Researcher: The target is a GMC oxidoreductase from Burkholderiaceae, possibly one domain of it: MVQVMYLGVEGVLFENRPTNVRFQRPQLGTLHLKPLPLLTTISRLIAGQPDLSVVLNSRLIADYGYRSIINMLPEPIARNTIGATIPGNRVHRRDATTSRADLLRADIRRRCPNHLVIVDASSYAIPYEYLPMAVHVNTVHPRATAAFADRILNLLYATAEMNDSETGLSA

The starting nanobody, numbered sequentially like the target, is: QLQLVESGGGLVQAGGSMRLSCAASGSIDVYLMGWHRQAPGKQRELVALIVGSRTNYDDSVKGRFTISRDNTKNTVYLQMNSLKVEDTAVYYCARQRIRSYRADYWGQGTQVTVSS

Here is the predicted structure of the unmutated complex.
Amino acid sequence: MVQVMYLGVEGVLFENRPTNVRFQRPQLGTLHLKPLPLLTTISRLIAGQPDLSVVLNSRLIADYGYRSIINMLPEPIARNTIGATIPGNRVHRRDATTSRADLLRADIRRRCPNHLVIVDASSYAIPYEYLPMAVHVNTVHPRATAAFADRILNLLYATAEMNDSETGLSA
Amino acid sequence: QLQLVESGGGLVQAGGSMRLSCAASGSIDVYLMGWHRQAPGKQRELVALIVGSRTNYDDSVKGRFTISRDNTKNTVYLQMNSLKVEDTAVYYCARQRIRSYRADYWGQGTQVTVSS
């Protein structure tokens, strides 16, 4: 059973940085992004769900490289991350012009997850057909973190399937 | 390391009520928590689950038992009403995985004895 969290980075885990239209490549080894309150909460959530796979959906992967982004994540998130929506060595692809929603659609088609949850700060990154399985992180206020965590957990539970005959519980 | 300590068990007459508590050593707000029980000579069985705002129950206790939690006190509760002799068991609090009954952490248990 493959359960995947498609996890945004900008505006979810780290502050959104102003667009640097003129920069072609960030400086290696100097990536410092300001963490958001939800970072710790999502890290603890993922630590409690060791069988949950994480796929990053972030343009930061194109800017800084996959390993650089993984290295700045808390261990539970990094450990459970299996990839990103930007396929590996795609320097010859036109991924820069593909919307994050379309990148996410393509990844879902490729991985064929049995269940998925999408967590992203941008409504434009969430495909319309997956809105029922999504948490739109529309604020960075610390008071909202509990509500976002509750919604994520409820979606994860609703998408879980029985793989044990002893799970005959009902509401 | 998460530690779970159950309390509130004891002797109660059939038809009575009892509330069990499970105190956690740290925050449990983002964890799936459950109550299990093991009657003499039987396998341990999952009785109730709480995850986020959702609760689920075994059919044998549905309508009689209520699981709840207070995240500010890091505590999970099991309110047991209309108790029956067959509810006699050691009750365990656990942190669980969503996909199975498998628990990562267990309490030591609290005995509940229902007399006729």

How does it sit?

Modeller: All structures and binding effects here are computed, not measured. In CDR1, D29 forms a salt bridge with target R44, and V30 lies against target R44 and L45. CDR2 covers the target helix bearing D150, L153, N154 and Y157. In CDR3, R97 pairs with target D51, while I98 rests on target Q49, L156 and Y157. L46, L49, Y101 and others reach the target's C-terminal tail.

Researcher: What do R54H and R99M do together?

Modeller: The mutant is predicted to bind much more tightly and becomes the parent. H54 keeps arginine's contacts with target N154 and Y157, while M99 keeps target M1 and adds Q3. Y31 and I98 gain hydrogen bonds to target R44 and Q49, respectively. Shedding positive charge may help, but neither mutation can be credited alone.

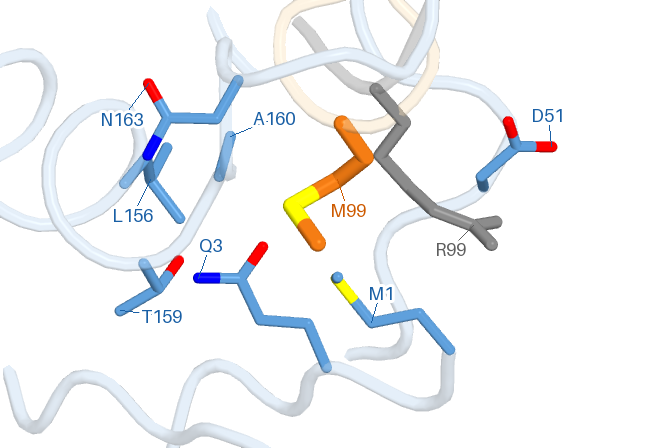
R99M, with the old side chain gray, the new one orange, and target residues including M1, Q3 and L156 blue. Each close-up shows one of several predicted models, with close polar atoms joined by dashes; the text counts only contacts that most of the models share.

Researcher: What about D29S in CDR1?

Modeller: It is predicted to be very harmful. The mutant cannot be placed reliably on the target. Serine is short and neutral, so losing the salt bridge to target R44 is the likely cause.

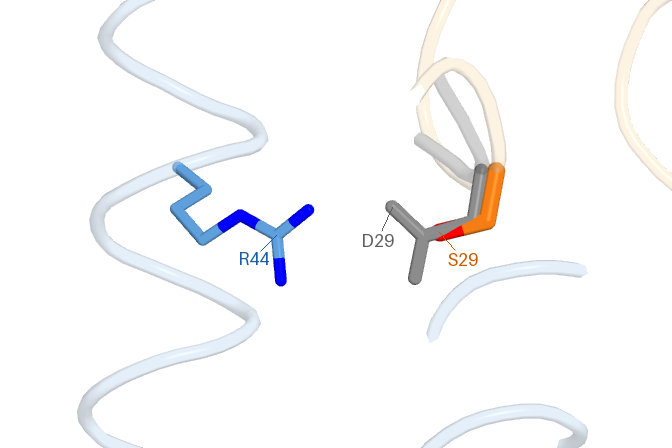
D29S beside target R44.

Researcher: And G52D with R97K?

Modeller: That pair is far inferior by the score, with no dependable binding arrangement. G52 only grazes target D150, L153 and N154, where aspartate could crowd the helix or repel D150. Lysine may also fail to reproduce R97's contacts with target P50 and D51.

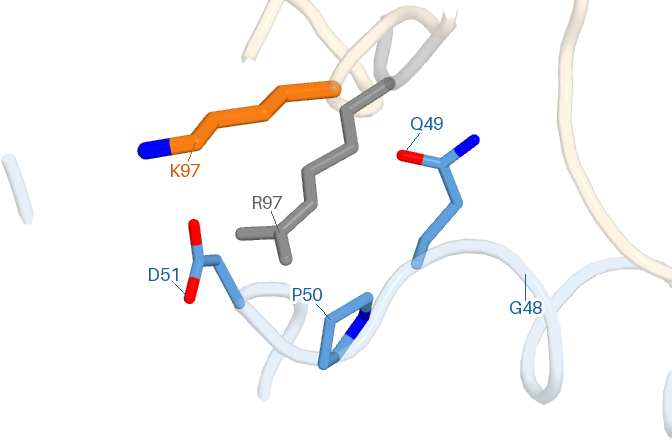
R97K near target P50 and D51.

Researcher: How does D29W fare with Y57Q?

Modeller: The mutant is predicted to bind much more weakly, and its placement is uncertain. Tryptophan cannot form the salt bridge to target R44, echoing D29S. Y57 bonds to target S170 through its backbone, so that mutation's share is unclear.

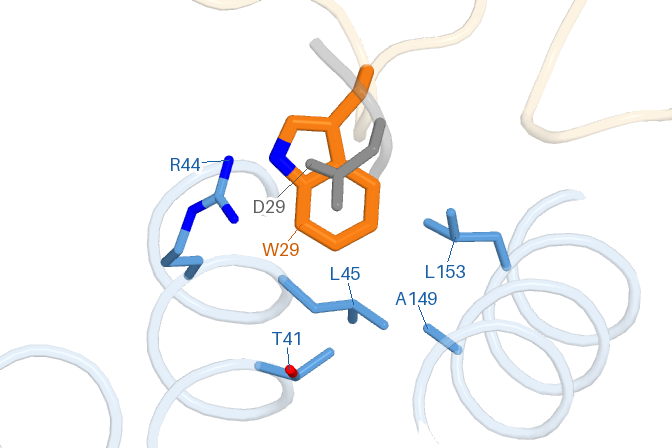
D29W among target T41, R44 and L45.

Researcher: What about I98Q and Y101R in CDR3?

Modeller: Together they are predicted to be harmful. Q98 gives up target Q49, L156 and Y157 and merely brushes D51, R101 loses tyrosine's contact with target Y157, and the nanobody shifts. A polar amide probably suits that largely hydrophobic patch poorly, though the effects are entangled.

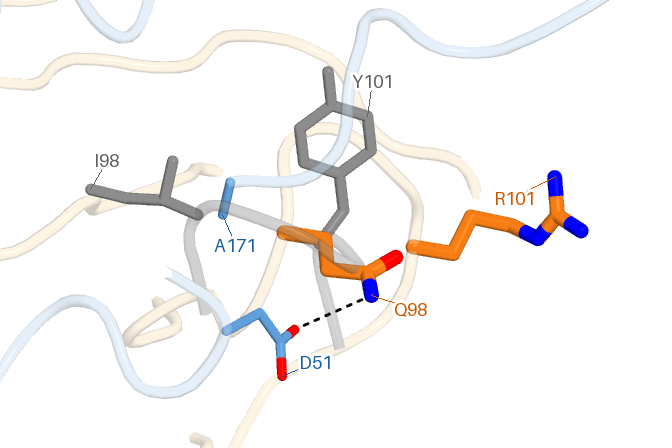
Y101R and I98Q with target D51 and A171, the old binder overlaid on the new pose.

Researcher: And T55A with I98M?

Modeller: This mutant is predicted to bind far more weakly. Position 55 in CDR2 has little contact to lose. M98 still meets target Q49 and L156, but loses Y157 and the backbone hydrogen bond to Q49. That makes flexible methionine the likelier cause, without isolating it.

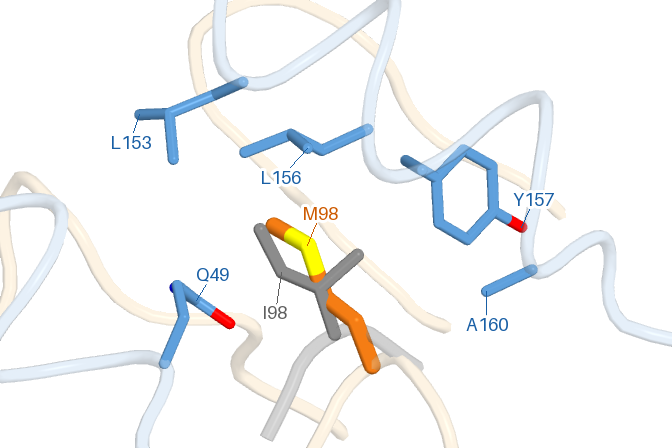
I98M beside target Q49, L156 and Y157.

Researcher: What does V51I do in CDR2?

Modeller: It is inferior by the score. Both side chains lie against target L153 and Y157, but nearby S53 trades a backbone hydrogen bond to target N154 for a bond to D150. The extra carbon may nudge the loop.

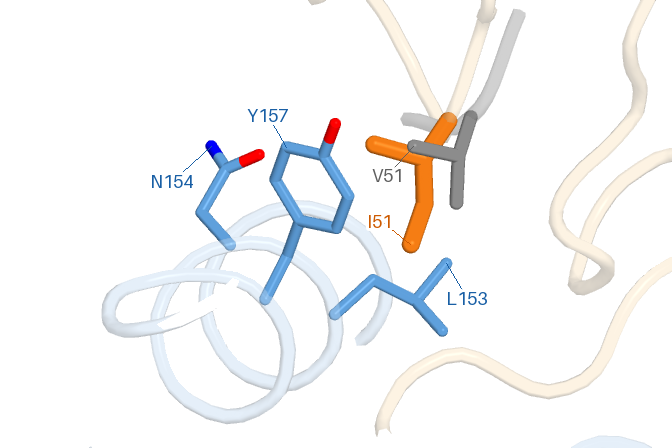
V51I against target L153, N154 and Y157.

Researcher: And V30Y in CDR1?

Modeller: The mutant is predicted to bind more weakly. Tyrosine keeps target R44 and L45 and adds Q49, A149 and L153, yet neighbouring Y31 loses its hold on target R44. The ring may gain its contacts at the expense of the loop's fit.

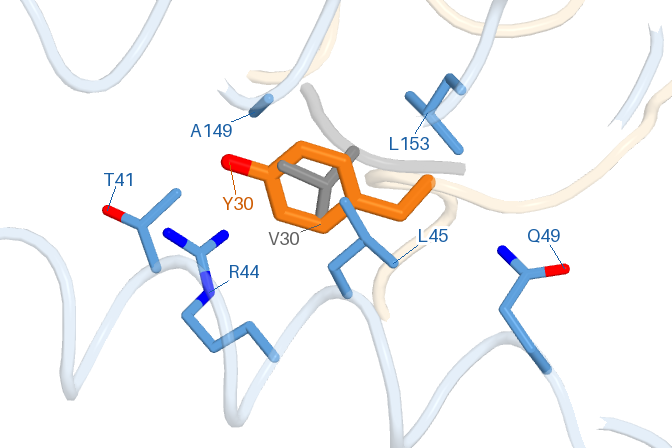
V30Y among target R44, L45, A149 and L153.

Researcher: What about the binder's L49A?

Modeller: It is predicted to be harmful. Leucine, at the start of CDR2, touches target L169, whereas alanine has no lasting partner. Gains elsewhere, including V30 against target L153, apparently do not replace that hydrophobic contact.

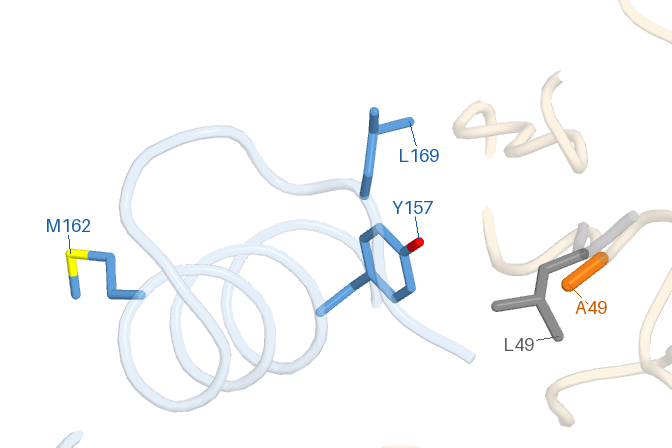
L49A with target Y157, M162 and L169.

Researcher: And Y101G in CDR3?

Modeller: It is predicted to be helpful and is carried into the parent. Glycine gives up tyrosine's contact with target Y157, which binder L32 now touches, while L46 leaves target L169. Removing the ring may let the loop settle, though the contacts alone do not explain the gain.

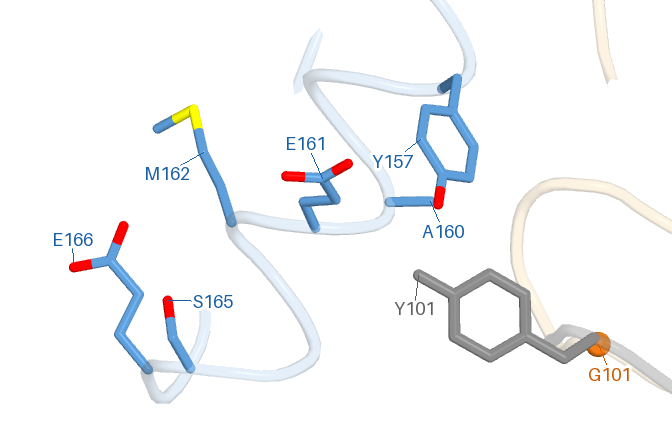
Y101G near target Y157, E161 and M162.

Researcher: What happens with Q96H and M99G?

Modeller: The pair is far inferior by the score. Position 96 makes only glancing contact either way. G99 bonds to target Q3 through its backbone but loses methionine's packing against Q3 and A160, and the nanobody moves. Another glycine may leave CDR3 too flexible.

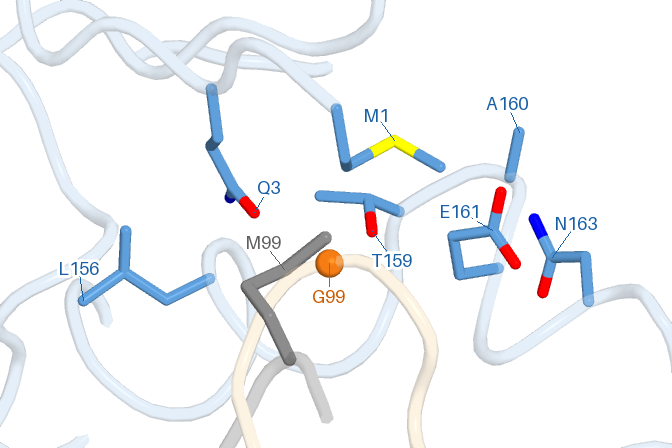
M99G near target Q3, L156 and A160.

Researcher: And H54Q?

Modeller: It is predicted to be harmless, with no real gain, so the parent stays. Despite a shifted pose, glutamine still lies against target N154 and Y157 and hydrogen-bonds to N154, now at its backbone. The histidine ring seems dispensable.

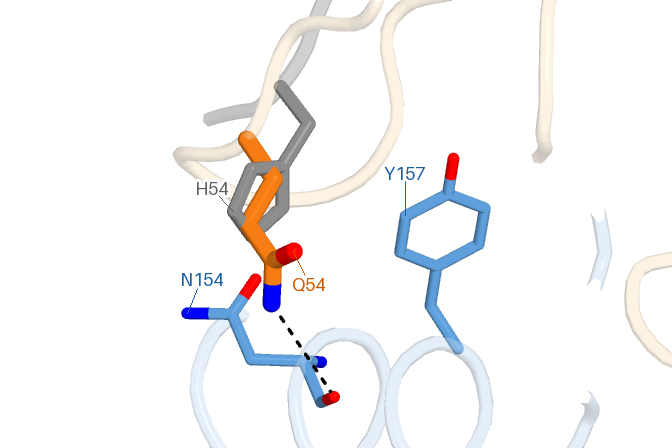
H54Q beside target N154 and Y157.

Researcher: How about V30L with N56D?

Modeller: This mutant is about level by the score and is not kept. L30 adds target T41 to valine's contacts. D56 retains the hydrogen bond to target Y157 and reaches the tail, but brings a negative charge near target E161. The nanobody shifts, and gains and costs may cancel.

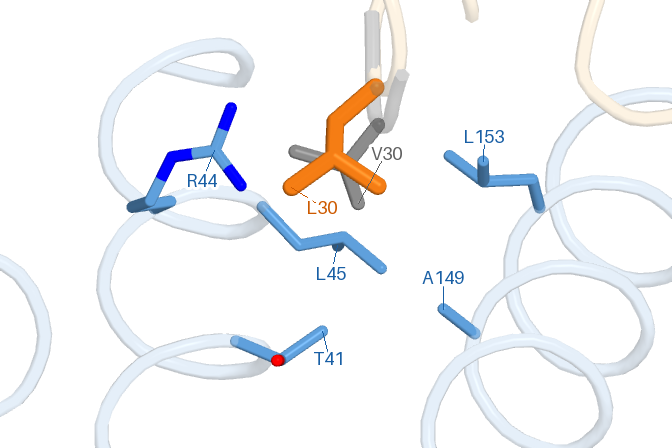
V30L among target T41, R44 and L45.

Researcher: And D29G with H54R?

Modeller: The mutant is predicted to bind much more weakly. G29 loses the salt bridge to target R44, while R54 forms one with target E161 in an altered pose. Given D29S, the missing aspartate is the likelier cause.

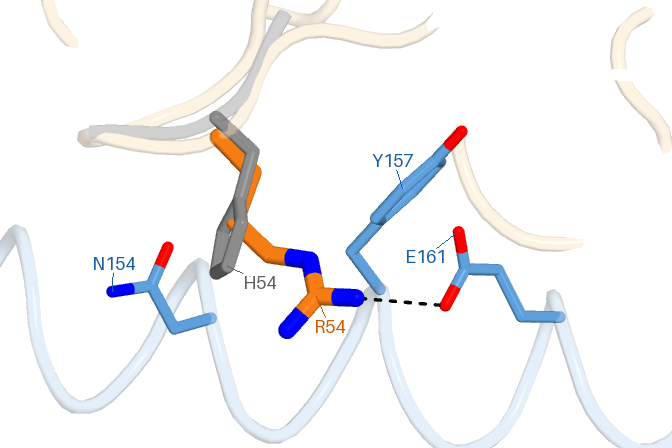
H54R with target N154, Y157 and E161.

Researcher: What about G52A with H54L?

Modeller: That mutant is superior by the score and becomes the parent. Alanine rests against target D150 and L153, which glycine only skims. Leucine loses histidine's hydrogen bond to target N154 but still covers N154 and Y157. Closer nonpolar packing along the helix is plausible, from either mutation or both.

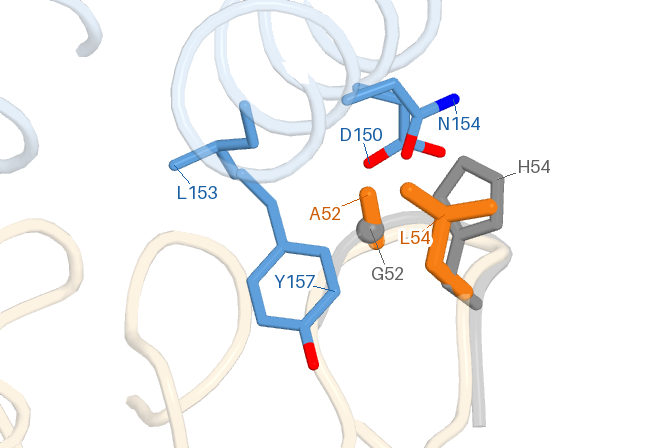
H54L and G52A along target D150, L153, N154 and Y157.

Researcher: What does I98L do?

Modeller: It is predicted to be very harmful. Leucine keeps target Q49, L156 and Y157, including the backbone hydrogen bond to Q49, so the contacts offer no explanation. Isoleucine's branch near the backbone may help shape CDR3.

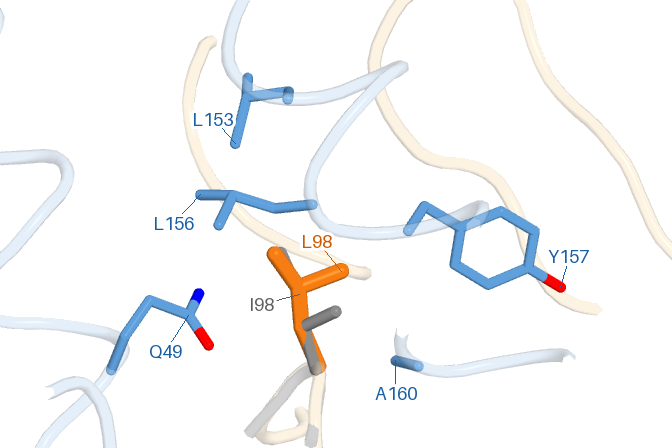
I98L beside target Q49, L156 and Y157.

Researcher: And I98Y?

Modeller: This mutant is predicted to bind far more weakly. Tyrosine leaves isoleucine's patch to hydrogen-bond with target D51, the nanobody repositions, and N56 loses its bond to target Y157. The ring probably does not fit where isoleucine sits.

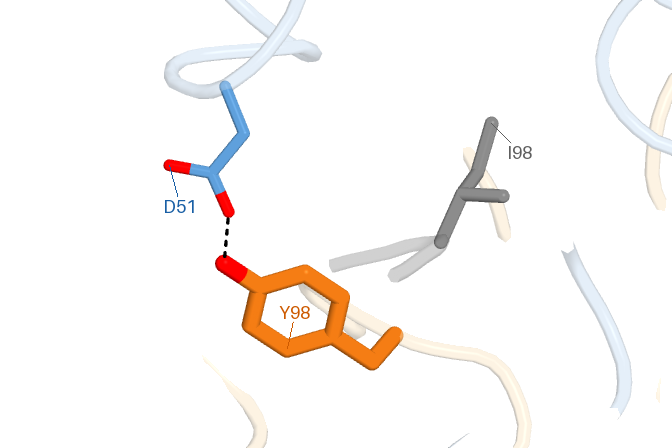
I98Y with target D51, the old binder overlaid on the new pose.

Researcher: What about S53N with M99H?

Modeller: They are far inferior by the score, and no trustworthy pose emerges. In the parent, S53 hydrogen-bonds to target N154 and M99 lies against target Q3 and L156. A larger amide or a rigid polar ring could disturb either fit.

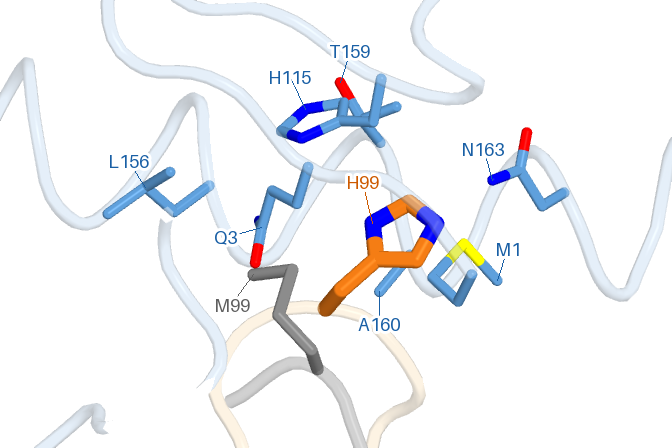
M99H near target M1, Q3 and L156.

Researcher: Which design comes out best overall?

Modeller: The one carrying G52A, R54L, R99M and Y101G, which has a confidently modelled interface and is predicted to bind much more tightly than the start: QLQLVESGGGLVQAGGSMRLSCAASGSIDVYLMGWHRQAPGKQRELVALIVASLTNYDDSVKGRFTISRDNTKNTVYLQMNSLKVEDTAVYYCARQRIMSGRADYWGQGTQVTVSS

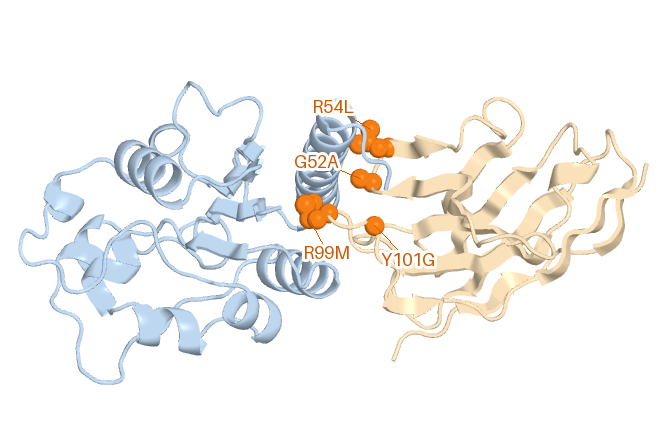
The final complex, with the target pale blue, the binder pale orange and side chains differing from the start as orange spheres.

Researcher: What does this target want from a binder?

Modeller: The predictions most clearly favor aspartate at 29, paired with target R44, and isoleucine at 98, against target Q49, L156 and Y157. Every mutant replacing either is inferior, even with leucine at 98.

Along the target helix, they favor compact V51 and A52, with a neutral residue such as leucine at 54. In CDR3, they favor glycine at 101 and, less certainly, methionine at 99. The best design also keeps S53 and N56 for hydrogen bonds and R97 opposite target D51, although no mutant isolates their roles.

They argue against an aromatic ring at 30, enlarging V51 or trimming L49, and extra contacts alone do not ensure tighter predicted binding.